Student: The target is a cysteine-rich CPCC domain-containing protein from Streptomyces, and the site spans helices and neighbouring loops.

Its sequence is: MNKDPEYVCRICGFDFEDVATWECGFPQYVICICCGMESGLEDTDLEKVRNYRAEWVANGALWASPRHQPENWDVLAQMANISAGWR

The starting nanobody is: QVQLQESGGGLVQAGGSLRLSCAAAGRTSGIASMGWFRQAPGKEREFVGTMNLGSGITYYADSVKGRFIISRDNAKNTVYLQMNSLKPEDTAVYYCAAAWRDSSTGRYYIYWGQGTQVTVSS

Predicted structure:
Amino acid sequence: MNKDPEYVCRICGFDFEDVATWECGFPQYVICICCGMESGLEDTDLEKVRNYRAEWVANGALWASPRHQPENWDVLAQMANISAGWR
Amino acid sequence: QVQLQESGGGLVQAGGSLRLSCAAAGRTSGIASMGWFRQAPGKEREFVGTMNLGSGITYYADSVKGRFIISRDNAKNTVYLQMNSLKPEDTAVYYCAAAWRDSSTGRYYIYWGQGTQVTVSS
């Protein structure tokens, strides 16, 4: 069981910095402002993560909260934050 | 639509260098960033590095930092991957990727090249 907190969205790579999305293997039910995934719902295994990511990308990788989208956002660089186990 | 064409792959000895190119054609004015991914046999495609074409800022995977350098030409239609201090673990098919942004909808679309093989022998 992975006990390290996860600060990076499993789907899109958004870095919450100091807000854990998963902690000690338990979801924290945090809604990603980028892809819209709530930790604990459809991000509980790799197949679900890949399915959600594929749909999000196919729909144009839109921000769930557009006001938070940074200027010059780089979707490729953000997705690079996704840990190897969740790619 | 954007079309990407990689070139420059090949066989190189460990410790050597190789330079890959990725030329973009089509609706290139919408490209927001370009970068490189790679896929070794039996593994998932993994990130190598990207460059934001507006700001010039680059990001690299930890496994290649300090060894690989992304650069571009003045027209911003071609990016390069300079690969130095190559290791057998760098053996993979290297893919160019471009994130294209539709300014009217804000949607991003990712385009991929066909890939170029890099083989690093010991």

How do they meet?

Tutor: Binder Ser33 and Thr50 hydrogen-bond to target Asp74, while binder Phe37, Ala97, Ala99 and Ile110 surround target Leu76. In CDR3, Arg107 and Tyr108 engage the loop around target Gly60. Numbering is sequential along each chain, not an antibody scheme. All structures and effects of edits here are computed, not measured.

Student: Would one anticipate weaker predicted binding with isoleucine in place of Arg107 and phenylalanine in place of Ile110?

Tutor: Yes, binding is predicted to be much weaker, with no reliable placement on the target. Isoleucine cannot reproduce arginine's hydrogen bond to the backbone of target Asn59, and phenylalanine may crowd target Leu76. Either could be responsible.

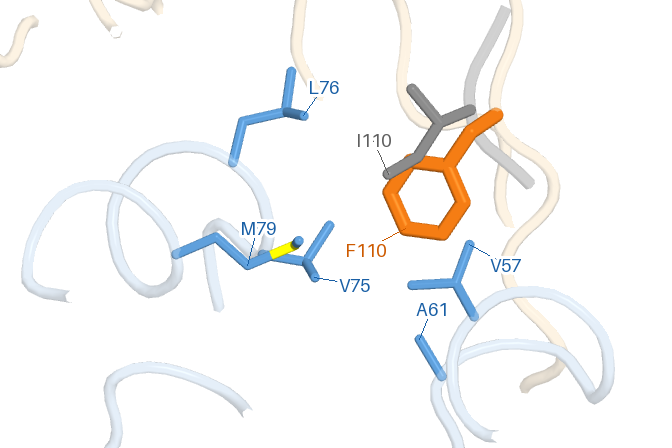
Phenylalanine in place of Ile110, old side chain gray and new orange, with target Val57, Leu76 and Met79 among the blue residues. Here and below, any dashes link polar atoms that lie close in one sampled model; the discussion ignores those that don't recur across predictions.

Student: Is the effect on predicted affinity of tyrosine in place of both Ala97 and Arg107 positive, negative, or null?

Tutor: The predicted effect is strongly negative, and the complex becomes uncertain. A ring may not fit where alanine meets target Leu76, and arginine's bond to the target backbone is given up too.

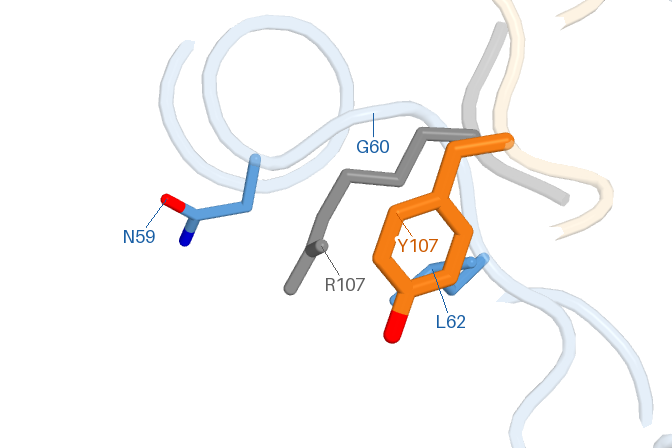
Tyrosine in place of Arg107, overlaid on the parent pose beside target Asn59, Gly60 and Leu62.

Student: Rate asparagine in place of Ser33 with tryptophan in place of Ala99: helps, hurts, or neutral?

Tutor: It hurts predicted binding greatly, leaving no convincing arrangement. Asparagine may misalign CDR1's hydrogen bond to target Asp74, while tryptophan may overfill alanine's space beside target Leu76.

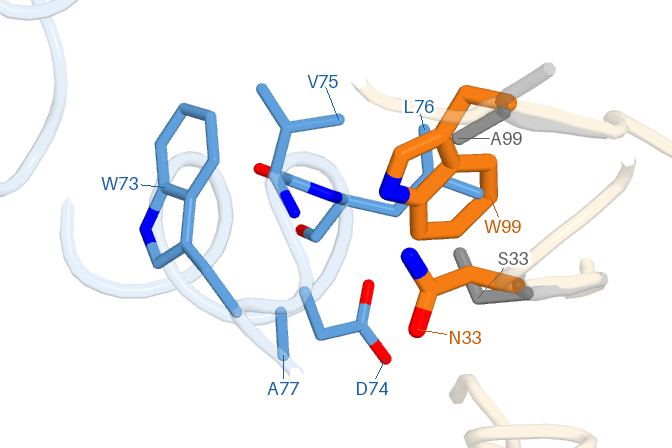
Asparagine and tryptophan in place of Ser33 and Ala99, overlaid on the parent pose near target Asp74 and Leu76.

Student: Summarise the binding consequence of arginine in place of Ser33 with methionine in place of Tyr59.

Tutor: Greatly reduced binding is expected, and the docking is unclear. Arginine complements target Asp74 in charge but may be too long for serine's spot. Methionine removes the CDR2 ring resting on target Ala77.

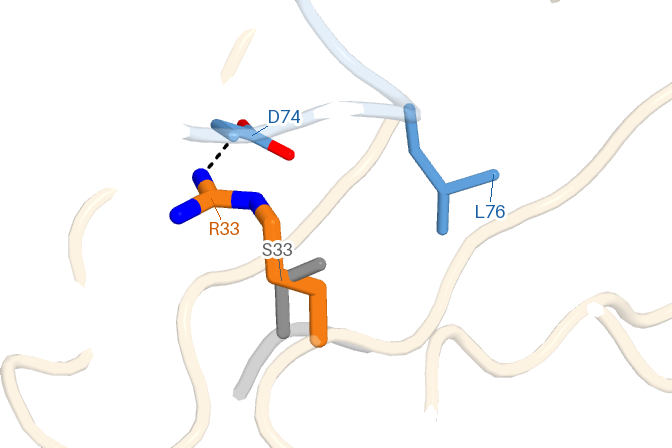
Arginine in place of Ser33, beside target Asp74 and Leu76.

Student: Would one anticipate weaker predicted binding with tryptophan in place of Leu53 and glycine in place of Ala98?

Tutor: No, binding is predicted to improve, and this variant becomes the parent sequence. Position 53 in CDR2 has no stable target contact either way, and 98 in CDR3 still only grazes target Leu76. Binder Thr50 shifts from target Ala77 to Leu76, which binder Phe37 leaves, and framework Glu44 loses its salt bridge to target Arg50. These changes do not readily explain the gain.

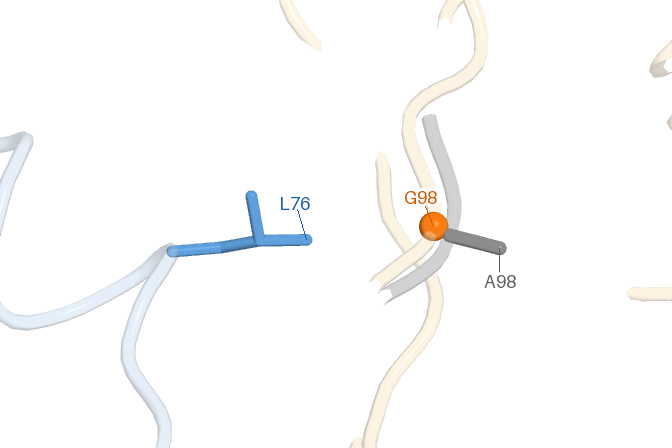
Glycine in place of Ala98, near target Leu76.

Student: Is the effect of serine in place of Gly54 with aspartate in place of Tyr109 positive, negative, or null?

Tutor: Essentially null for predicted affinity, so neither is kept. Serine adds a hydrogen bond to target Asn72 and binder Glu44 regains its salt bridge, while position 109 still lacks a lasting contact. The new polar bonds may merely repay the cost of displacing water.

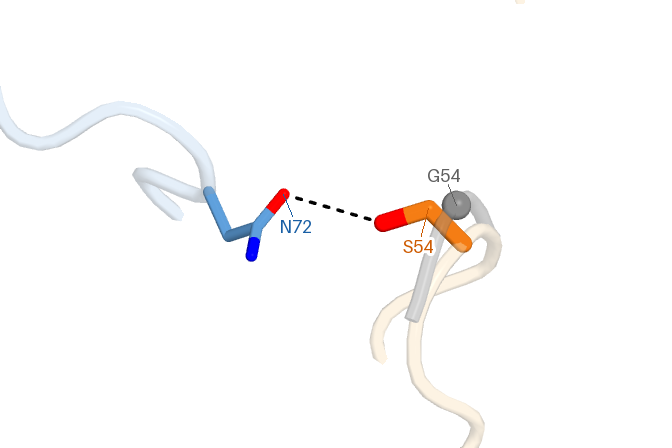
Serine in place of Gly54, beside target Asn72.

Student: How would you rate threonine in place of Ser33, again with aspartate in place of Tyr109?

Tutor: It helps modelled binding, and both edits join the parent sequence. Threonine keeps the hydrogen bond to target Asp74 and, with an extra methyl group, packs against that residue and Leu76. Binder Phe37 regains target Leu76 and Tyr59 reaches target Asp74, though binder Ala99 and Arg107 lose some packing. Threonine seems the likelier contributor, but it is not tested alone.

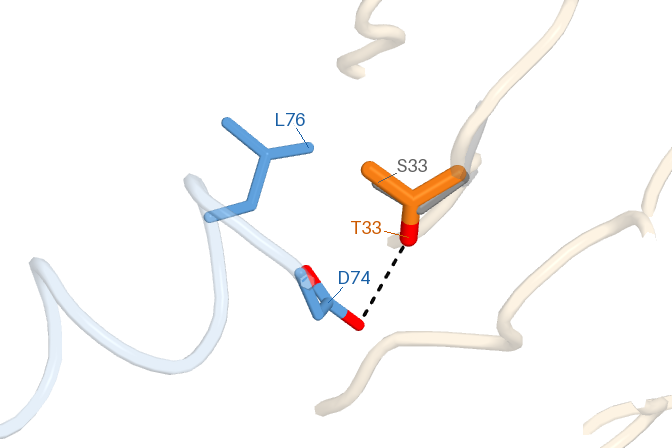
Threonine in place of Ser33, beside target Asp74 and Leu76.

Student: Summarise the consequence of glycine in place of Arg107 with histidine in place of Tyr108.

Tutor: Reduced binding is predicted. Glycine forfeits arginine's hydrogen bonds to the target backbone, now at Ala58 and Asn59. Histidine retains the backbone bond to target Gly60 and contact with Trp73, and adds Val75, but loses the bond to Gln69. Both polar losses may matter.

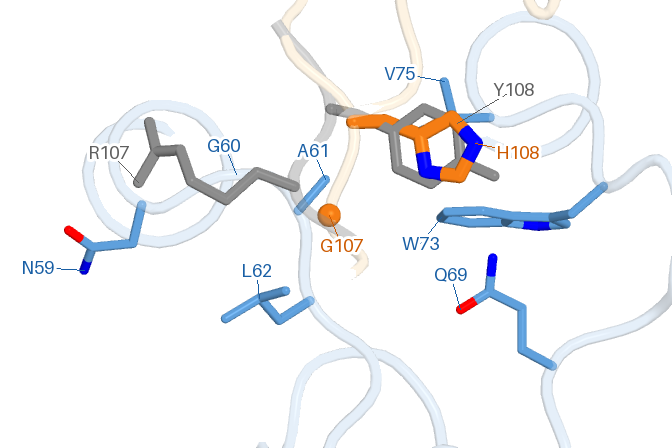
Glycine and histidine in place of Arg107 and Tyr108, near target Asn59, Gly60, Gln69 and Trp73.

Student: Would one anticipate weaker modelled binding with alanine in place of Tyr59 and arginine in place of Tyr108?

Tutor: Yes, binding is expected to be far weaker, without a dependable pose. Two rings disappear, one against target Asp74 and Ala77, the other against Trp73. Alanine is probably too small to substitute, and arginine may be too flexible.

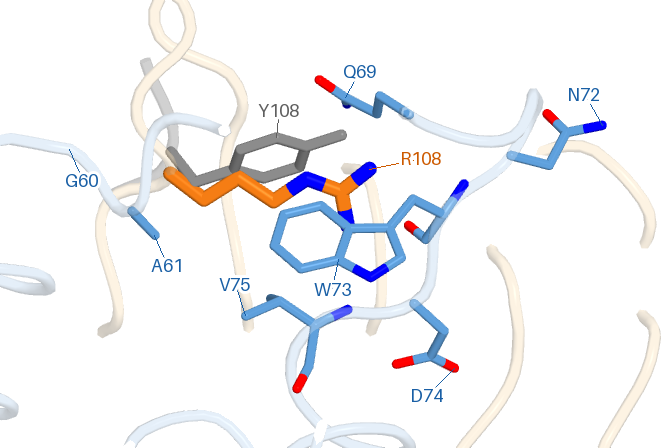
Arginine in place of Tyr108, overlaid on the parent pose near target Gly60, Gln69 and Trp73.

Student: Is the effect of arginine in place of Thr33 with phenylalanine in place of Tyr108 positive, negative, or null?

Tutor: Sharply negative for computed affinity, and the nanobody's position is unresolved. Arginine again may crowd target Asp74, while phenylalanine lacks the hydroxyl for bonding to target Gln69. Their shares cannot be separated.

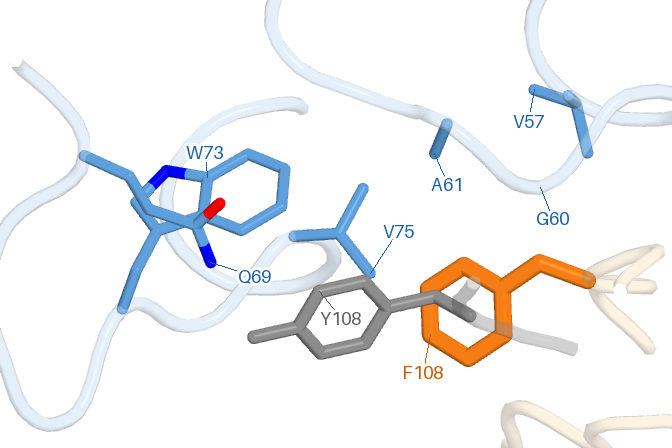
Phenylalanine in place of Tyr108, near target Gly60, Gln69 and Trp73.

Student: Rate lysine in place of Thr50 with asparagine in place of Ala99: helps, hurts, or neutral?

Tutor: It hurts expected binding severely, and no credible complex emerges. Thr50 in CDR2 both bonds to target Asp74 and touches Leu76, a pairing that lysine may overshoot despite its favourable charge. Asparagine puts a polar group near the target's hydrophobic Val75 and Leu76.

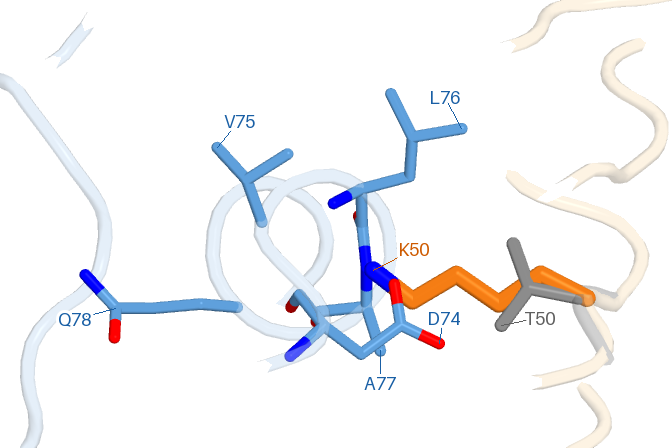
Lysine in place of Thr50, overlaid on the parent pose near target Asp74, Leu76 and Ala77.

Student: Summarise the consequence of aspartate in place of both Asn52 and Arg107.

Tutor: Much reduced binding is predicted, with no trustworthy geometry. Both original residues hydrogen-bond to the target backbone, the first at Asn72, the second at Ala58 and Asn59. Aspartate cannot donate to backbone carbonyls and may repel them.

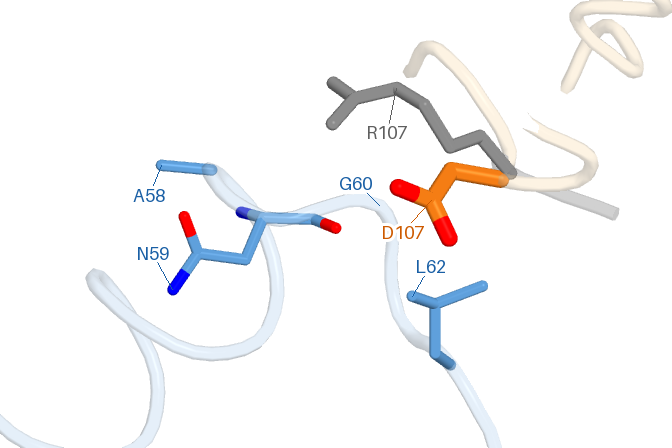
Aspartate in place of Arg107, overlaid on the parent pose near target Ala58, Asn59 and Gly60.

Student: Would one anticipate weaker computed binding with asparagine in place of Met51 and serine in place of Gly56?

Tutor: No, binding is expected to improve, and both enter the parent sequence. Neither CDR2 position contacts the target consistently, before or after, although binder Ile110 gains packing against target Val57. An indirect adjustment is possible, but the contacts leave the cause open.

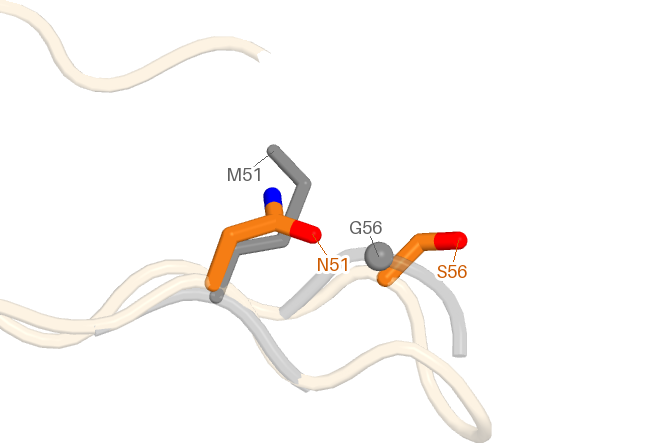
Asparagine and serine in place of Met51 and Gly56, with no target residue close enough to draw.

Student: Is the effect of glycine in place of Thr33 with aspartate in place of Gly98 positive, negative, or null?

Tutor: Strongly negative for predicted affinity, with the pose in doubt. Glycine removes the side chain that meets target Asp74 and Leu76, while aspartate may bury a charge beside that leucine.

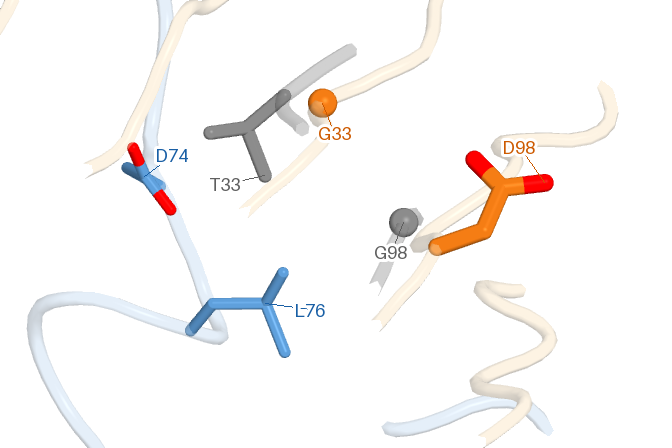
Glycine and aspartate in place of Thr33 and Gly98, near target Asp74 and Leu76.

Student: How would you rate tryptophan in place of Gly106 with asparagine in place of Tyr108?

Tutor: It hurts modelled binding. Glycine only skims the target, whereas tryptophan lies against its Gln69, and binder Arg101 gains a bond to the backbone of target Glu71. Asparagine keeps the contacts with target Gly60 and Trp73 but loses the Gln69 hydrogen bond, which may outweigh those additions.

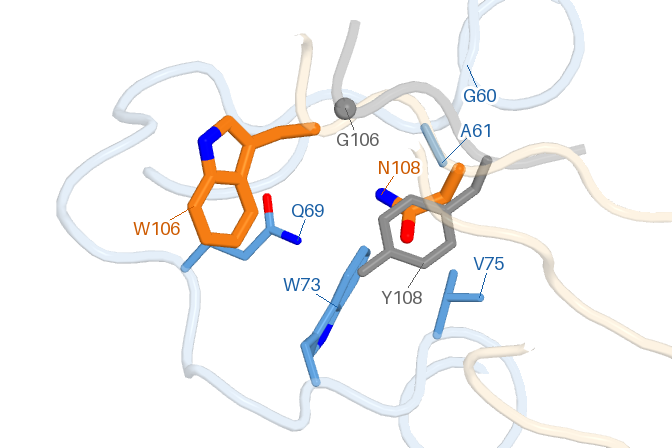
Tryptophan and asparagine in place of Gly106 and Tyr108, near target Gly60, Gln69 and Trp73.

Student: Summarise the consequence of serine in place of Gly106 with lysine in place of Arg107.

Tutor: Roughly unaltered binding is expected, so the parent sequence stays. Serine, like glycine, only brushes target Gly60 and Leu62. Lysine packs against both but loses arginine's backbone bonds, suggesting that a long, positive side chain can suffice without them.

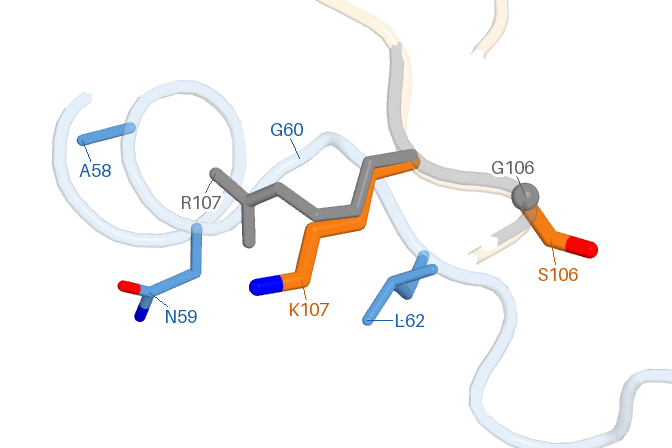
Serine and lysine in place of Gly106 and Arg107, near target Asn59, Gly60 and Leu62.

Student: Which design is best overall?

Tutor: The one carrying Thr33, Asn51, Trp53, Ser56, Gly98 and Asp109. It is predicted to bind far better than the start, with a confidently modelled interface.

Its sequence is: QVQLQESGGGLVQAGGSLRLSCAAAGRTSGIATMGWFRQAPGKEREFVGTNNWGSSITYYADSVKGRFIISRDNAKNTVYLQMNSLKPEDTAVYYCAGAWRDSSTGRYDIYWGQGTQVTVSS

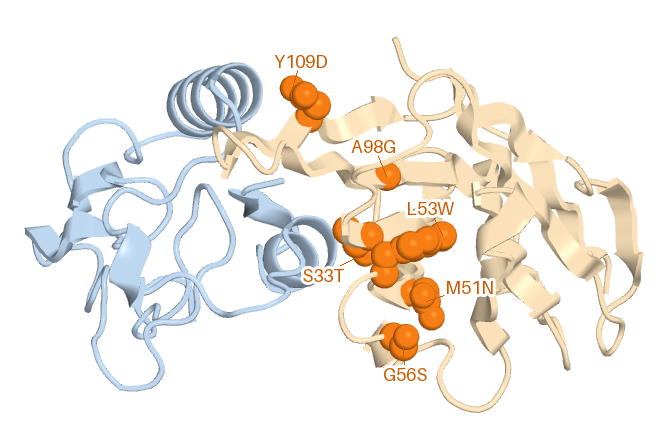
The final complex, target pale blue and binder pale orange, with side chains that differ from the start as orange spheres.

Student: What does this target want from a binder?

Tutor: The predictions favour compact hydroxyl side chains at binder 33 and 50, where threonines bond to target Asp74 and pack against Leu76. Hydrophobic binder Phe37 and Ile110 also cover that leucine, while aromatic Phe47 and Tyr59 cover target Ala77. They favour a hydrogen-bond donor at binder 52, a long positive residue at 107, and tyrosine at 108 to reach both target Gln69 and Trp73.

They argue against long positive residues beside target Asp74, bulky or charged additions around Leu76, and acids facing the target's backbone carbonyls. Because the edits come in pairs, each of these preferences remains an inference.